Scientist: An arginine stands beside a hydrophobic patch on the target, a phage tail assembly chaperone from Eubacteriales.

The target sequence is: MADKKSLKYFMRPEAKEEQTVFAPGPDTILGEDGKPITLEIRVLHNDHIRKLNESYRTRKMATDKKGNPIVANGVVVYKEDRDSARAARHIIAEALVYPDMKDKELQEFFNCYDMVDMVDKVFPSADEYNHVSRVVLAALGLGPAVEVEDDDEKEIGDAKN

The starting minibinder is: STEEEKVLLLWDMFFFFPQVAAGELSEEEIEEEIEKLEEKLKEIGGDPDEEIKIMKKILEEAQ

Backbone model:
Amino acid sequence: MADKKSLKYFMRPEAKEEQTVFAPGPDTILGEDGKPITLEIRVLHNDHIRKLNESYRTRKMATDKKGNPIVANGVVVYKEDRDSARAARHIIAEALVYPDMKDKELQEFFNCYDMVDMVDKVFPSADEYNHVSRVVLAALGLGPAVEVEDDDEKEIGDAKN
Amino acid sequence: STEEEKVLLLWDMFFFFPQVAAGELSEEEIEEEIEKLEEKLKEIGGDPDEEIKIMKKILEEAQ
Repeated sequence: MADKKSLKYFMRPEAKEEQTVFAPGPDTILGEDGKPITLEIRVLHNDHIRKLNESYRTRKMATDKKGNPIVANGVVVYKEDRDSARAARHIIAEALVYPDMKDKELQEFFNCYDMVDMVDKVFPSADEYNHVSRVVLAALGLGPAVEVEDDDEKEIGDAKN
Repeated sequence: STEEEKVLLLWDMFFFFPQVAAGELSEEEIEEEIEKLEEKLKEIGGDPDEEIKIMKKILEEAQ
């Protein structure tokens, strides 16, 4: 062991703790104090996000306006197709620690056993879904502000500008 | 509605930038996706000059 700089300080447990942040839930879901229920959000690792997004990527045969396959150089051309709406819901479902989209009691209540489909069950209105999307995106650090000109409000971490 | 379109745009950007950082996209695919994002931003009345400037700066740093 003649190493001047030990690597032991970087030999941390593989399952490094994912950071958890708190954010207000939609204004339509209130606690007993009349305030929005606080959501608990897990900050997913980028590798997890990329793998999840890739699982919703499909390739479809490219077709002309009449539905015929497009062929180039003797090979059928393919186009990428991605179910971004379901991918987004899956990210939300993976990120939410509270409410937990995998909770069996909650799933039994909605008669829904798919954690991704649960997002629409728990947050059925567009306003609720949009709110949850924004707080999850902010927690994950990839929600660039679309003209946040007067941002005195502190949300999950610092809001990105 | 406009709010729903903004959220969809945020999700599109959320999925796009990690792909660029990981080198999963060719330069042609990157330019194509940027053009698509610019069209969506214009449709919702955003400031295309500021957002386009930010996206181009990110792409230059990713190279």

How do they meet?

Colleague: The binder's first helix lays Leu10, Trp11, Phe14 and Phe15 across the patch, and its Glu3 pairs with that arginine, the target's Arg134. Every structure and binding effect here is a computational call from a prediction model, not a measurement. Each step changes the parent sequence, the best binder so far.

Scientist: What do Q19N and E51V do?

Colleague: They rank worse, and the binder can't be placed reliably. Its Gln19 only grazes the target's Asn53 and Arg82, and its Glu51, in helix 3, has no lasting contact, so the contacts explain little.

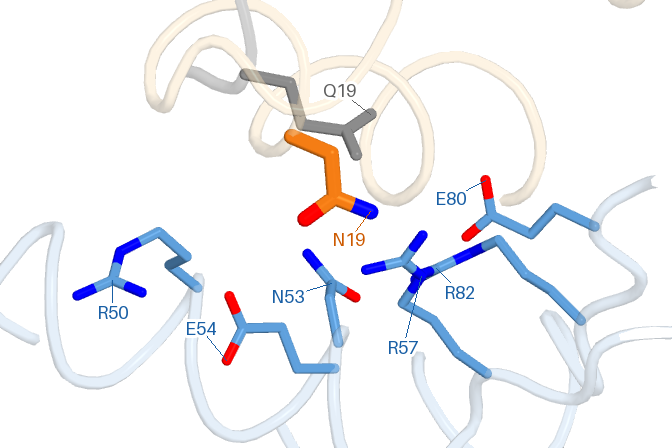
Q19N near the target's Asn53 and Arg82, with the old side chain gray, the new one orange and target residues blue. In every panel, a dashed line is a polar contact in that particular model; the discussion ignores those that don't recur across predictions.

Scientist: And E3Y with E24H?

Colleague: Binding is predicted to weaken, and the pose becomes uncertain. The binder's Glu3 and loop residue Glu24 form salt bridges with the target's Arg134 and Arg50. Neither replacement is negatively charged, which may be the cost.

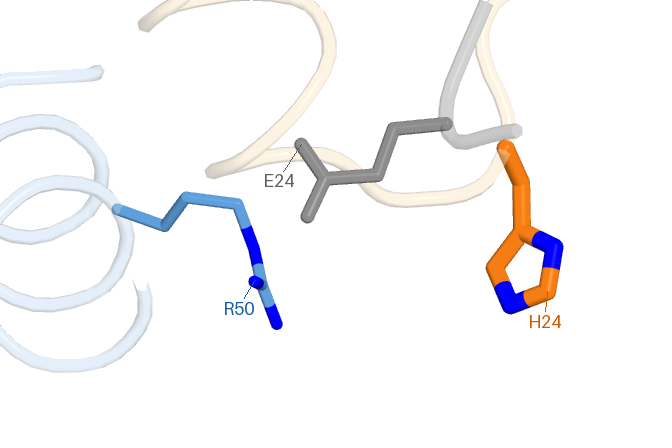
E24H laid onto the parent's pose, beside the target's Arg50.

Scientist: What about E3A, K6E and F14Y?

Colleague: They are expected to reduce affinity, with no dependable pose. The binder loses Glu3's bridge, reverses a charge near the target's Arg134, and brings a hydroxyl to where Phe14 meets the target's Ile49, Ile91, Leu137, Leu140 and Leu142. Any of these could matter.

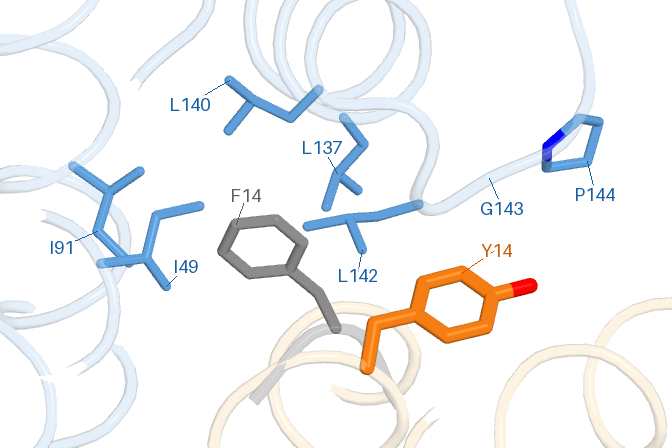
F14Y among the target's Ile49, Ile91, Leu137, Leu140 and Leu142.

Scientist: F15E on its own?

Colleague: It is predicted to destabilize the complex, leaving the binder's placement unclear. Phe15 covers the target's Asn53, Ala87, Ala88 and Ile91, a mostly nonpolar surface that probably can't repay the cost of burying a charge.

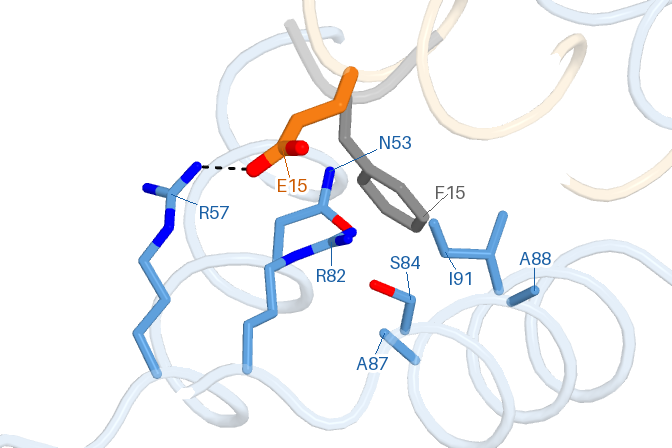
F15E by the target's Asn53, Ala87, Ala88 and Ile91.

Scientist: How does E51L fare?

Colleague: It ranks about the same, so the parent sequence stays. The pose moves, but neither glutamate nor leucine holds a contact with the target.

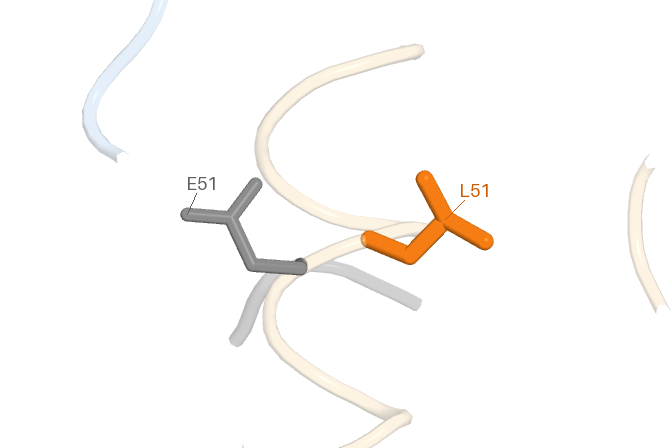
E51L with the old binder laid onto the new pose and no target residue close enough to draw.

Scientist: Suppose we take W11F, D12S and M13N.

Colleague: That ranks worse and gives no trustworthy pose. The binder's Trp11 nestles against the target's Ala88, Ile91, Ile92 and Leu137 and hydrogen-bonds to Ser133. Phenylalanine is smaller and lacks the ring NH, making it the likeliest cause, since Asp12 and Met13 hardly engage the target.

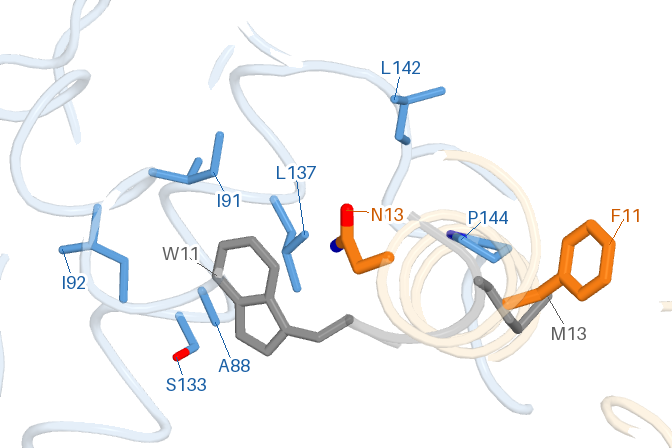
W11F and M13N laid onto the parent's pose, with the target's Ile91, Ser133, Leu137 and Leu142.

Scientist: What does I54A do?

Colleague: It is predicted to strengthen binding greatly and becomes the parent sequence. Neither side chain at this helix 3 position keeps a target contact. Elsewhere, the binder's Asp49 gains a salt bridge to the target's Arg134 and Glu3 reaches Asn130, while Glu4 leaves Ala126 and Val7 leaves Arg134. The smaller residue may let the binder's helices settle differently.

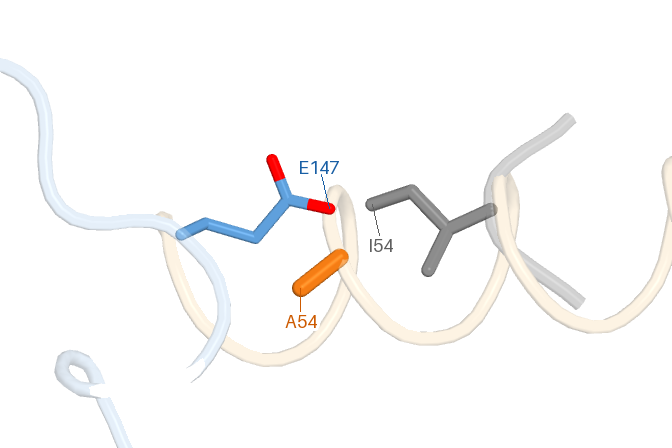
I54A near the target's Glu147, with the old binder laid onto the new pose.

Scientist: Then E32R, E33L and A54V?

Colleague: These rank far worse, with the pose in doubt. None of the three positions steadily touches the target. Valine may restore unwelcome bulk at 54, but the two helix 2 changes could also disturb the binder.

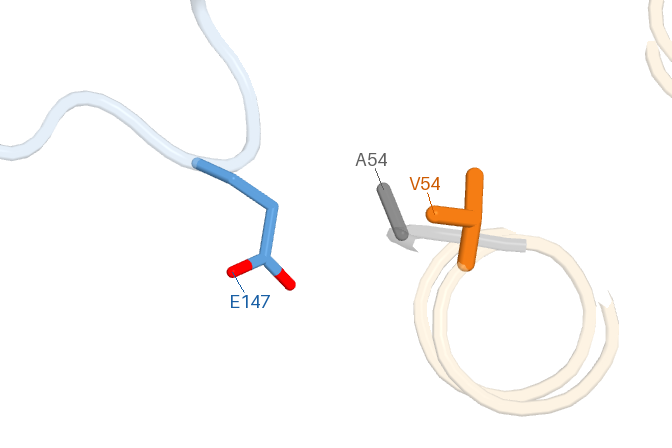
A54V laid onto the parent's pose, near the target's Glu147.

Scientist: F14D, E29R and K36Y?

Colleague: A large drop in affinity is expected, and no clear pose emerges. Aspartate brings a charge to Phe14's hydrophobic surroundings, a plausible cause. In helix 2, Glu29 only brushes the target's Arg57, and Lys36 stays clear.

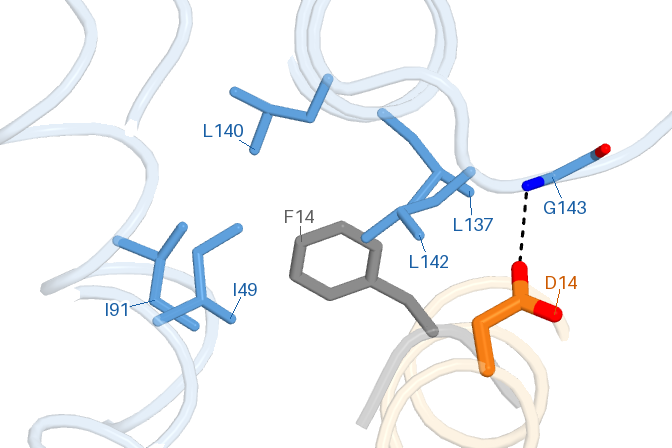
F14D facing the target's Ile49, Ile91, Leu137 and Leu140.

Scientist: How about F14I, Q19D and M55L?

Colleague: They are predicted to destabilize the complex severely, and the placement is unreliable. The binder's Phe14 and Met55 both touch the target's Leu142, so reshaping them may spoil that fit. Gln19's contacts are marginal, but its change can't be excluded.

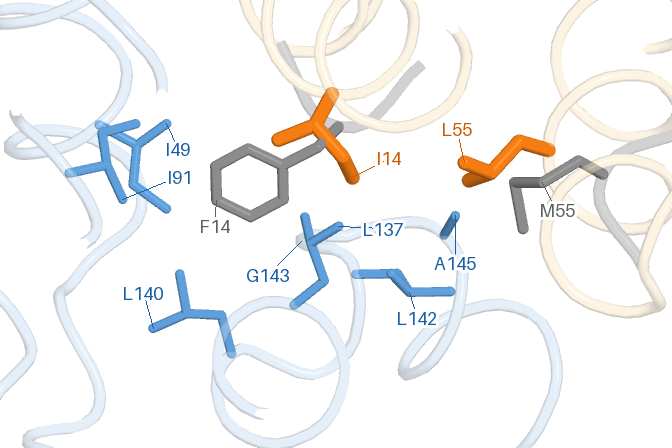
F14I and M55L with the target's Ile49, Leu137, Leu140 and Leu142.

Scientist: And E50Q?

Colleague: It ranks far worse. Neither residue holds onto the target, yet the pose shifts. The binder's Asp49 loses its bridge to the target's Arg134, Glu3 leaves Asn130 and Ala22 leaves Arg50, though Glu4 regains Ala126. This helix 3 charge may help position the binder indirectly.

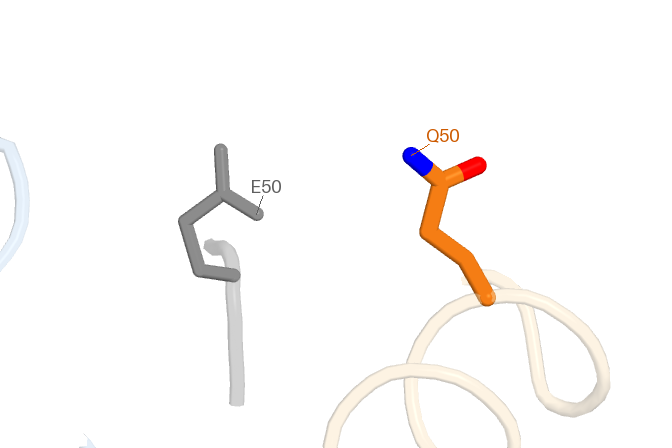
E50Q with the old binder laid onto the new pose and no target residue within drawing range.

Scientist: What happens with F14L and E24D?

Colleague: Binding is predicted to weaken sharply, without a settled pose. Leucine offers the hydrophobic patch less surface than Phe14, and aspartate has a shorter reach toward the target's Arg50. This step can't separate them.

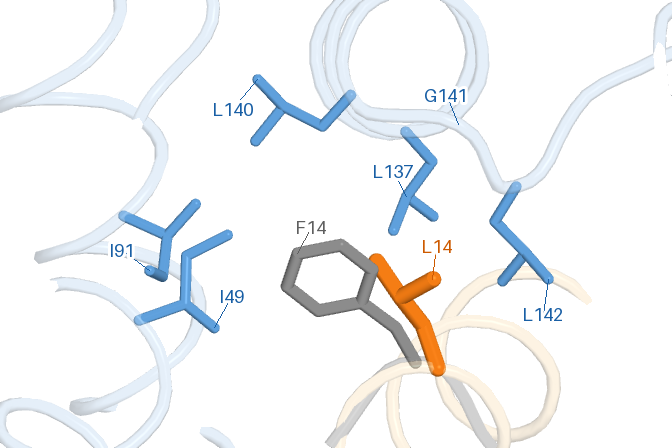
F14L laid onto the parent's pose, among the target's Ile49, Ile91, Leu137 and Leu140.

Scientist: E51L together with K57N?

Colleague: The pair ranks far worse. In this parent sequence Glu51 bridges to the target's Arg134, which leucine can't do. The pose moves, Asp49's bridge and Ala22's contact with the target's Arg50 vanish, and Val7 returns to Arg134. E51L may have been harmless earlier because there was no bridge to lose, though K57N, off the interface, could contribute.

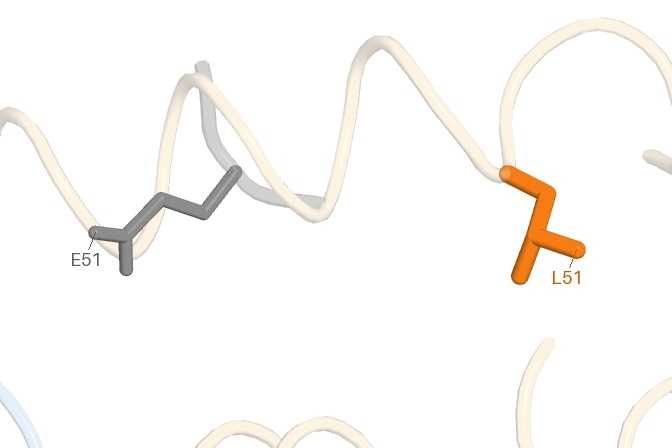
E51L with the old binder laid onto the new pose and no target residue near enough to show.

Scientist: And F14L alone?

Colleague: It is expected to reduce affinity greatly, again with no reliable placement. This parent sequence seems to need the ring's broad contact with the target's Ile49, Ile91 and nearby leucines. The earlier loss therefore says little about E24D.

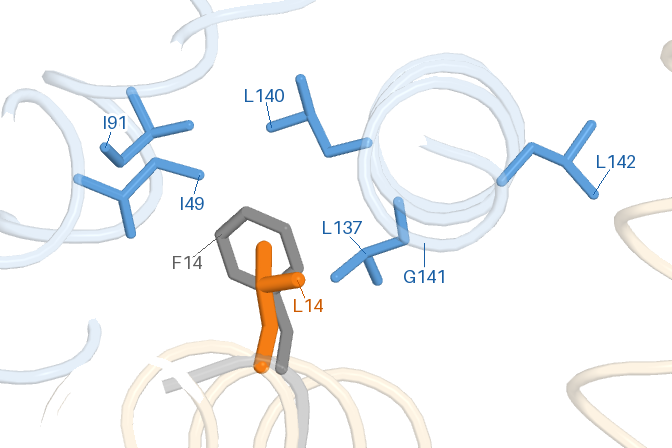
F14L beside the target's Ile49, Ile91, Leu137, Leu140 and Leu142.

Scientist: What about L10I?

Colleague: It ranks worse. The binder's Leu10 rests against the target's Arg134, whereas isoleucine meets Leu137. Phe15 gains a backbone hydrogen bond to the target's Asn53, but Glu3 loses Asn130. Branching close to the backbone may suit this helical position less well.

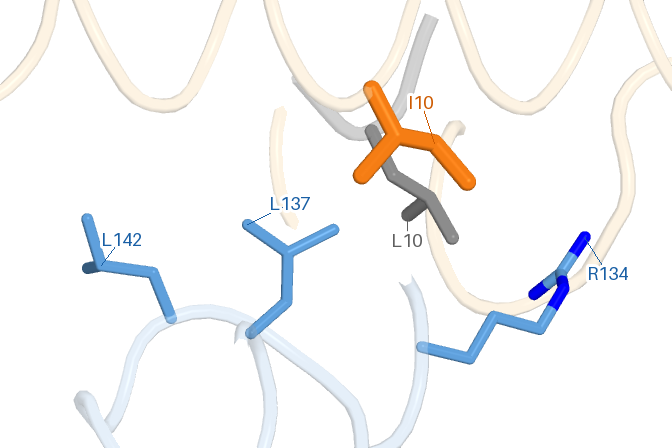
L10I near the target's Arg134, Leu137 and Leu142.

Scientist: W11F, P18V and D49P?

Colleague: They are predicted to weaken binding greatly, leaving the pose unresolved. The binder gives up both Trp11's hydrogen bond to the target's Ser133 and loop residue Asp49's bridge to Arg134. Either seems costlier than replacing Pro18, which only skims the target's Arg50.

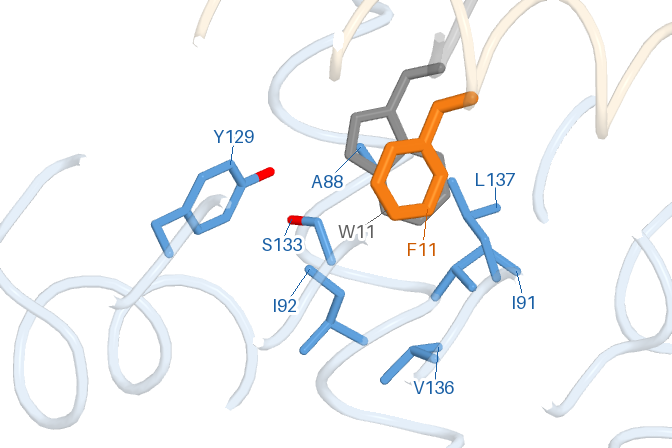
W11F among the target's Ala88, Ile91, Ile92, Ser133 and Leu137.

Scientist: W11L with F15N?

Colleague: That ranks far worse and yields no credible pose. Both aromatic rings over the target's Ala88 and Ile91 disappear. Leucine can't hydrogen-bond to Ser133 and asparagine is small and polar, so the patch is probably poorly covered.

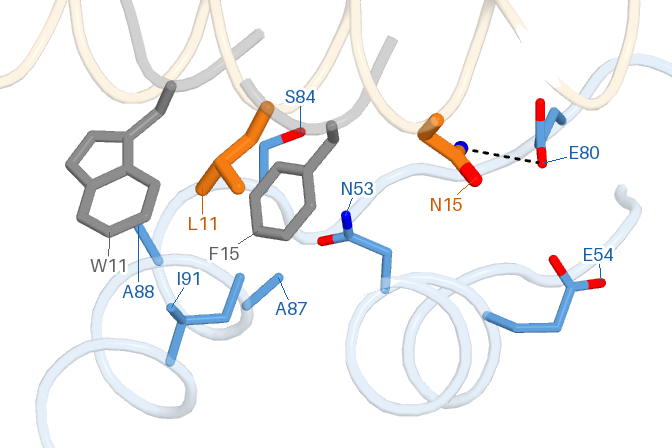
W11L and F15N with the target's Asn53, Ala87, Ala88 and Ile91.

Scientist: What do P18V, E24D and P48D give?

Colleague: They are expected to enhance affinity, and all carry forward. The binder's Val18 sits against the target's Ile49 and Arg50, where proline made only glancing contact. Asp24 keeps the Arg50 bridge, though near the like charge of the target's Glu54, and Asp48 in the loop makes no lasting contact. Glu4 regains the target's Ala126, while Phe14 loses Ile91. Valine's added contact is a plausible benefit, but no change is isolated.

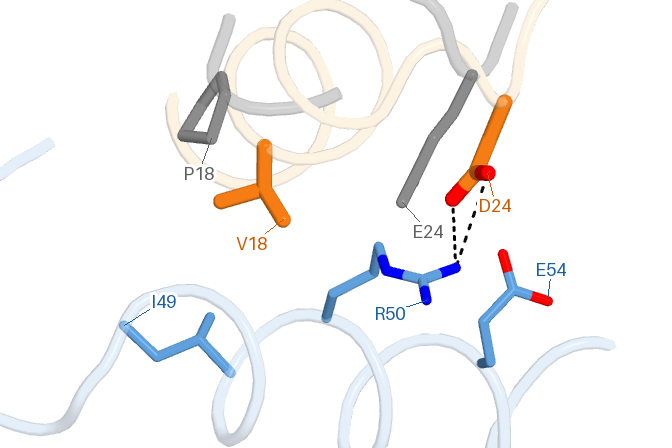
P18V and E24D by the target's Ile49, Arg50 and Glu54.

Scientist: And L8Q with F14L?

Colleague: They are predicted to stabilize the complex, and both are kept. Where Leu8 had no firm contact, Gln8 hydrogen-bonds to the target's Ser84 and leans on Ala85. Leu14 retains the target's Leu137 and Leu140 but gives up Ile49 and Leu142. The binder's Val7, Leu10 and Trp11 gain Arg134, Leu137 and Val136, respectively. F14L was costly before, so Gln8 or the changes inherited from the previous step probably compensate.

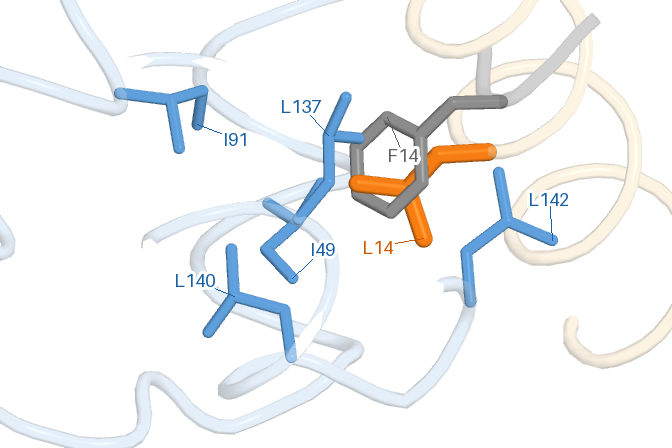
F14L with the target's Ile49, Ile91, Leu137, Leu140 and Leu142.

Scientist: Which design is best overall?

Colleague: That one, carrying L8Q, F14L, P18V, E24D, P48D and I54A. It ranks far better than the start, with a confidently predicted interface.

Its sequence is: STEEEKVQLLWDMLFFFVQVAAGDLSEEEIEEEIEKLEEKLKEIGGDDDEEIKAMKKILEEAQ

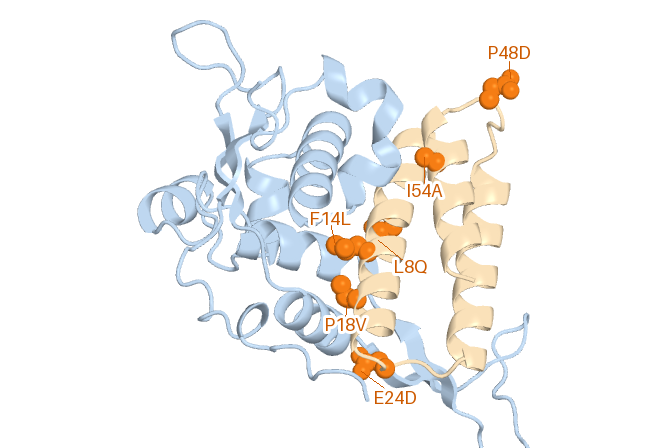
The whole final complex, with the target pale blue, the binder pale orange and side chains that differ from the start as orange spheres.

Scientist: So what does this target want?

Colleague: The predictions favor a hydrophobic helix face built around the binder's Trp11, hydrogen-bonded to the target's Ser133, and Phe15, covering Ala88 and Ile91. They prefer leucine to isoleucine at 10 and a nonpolar residue at 14, where leucine is tolerated only alongside other changes. The best design also has Gln8 reaching the target's Ser84 and Val18 against Ile49.

At the rim they favor acids, with binder positions 3 and 51 pairing with the target's Arg134 and position 24 with Arg50. Behind the interface, they favor a small residue at 54 and keeping Glu50. They disfavor charges in the hydrophobic patch, smaller replacements for Trp11 or Phe15, and removing the acids that face those arginines.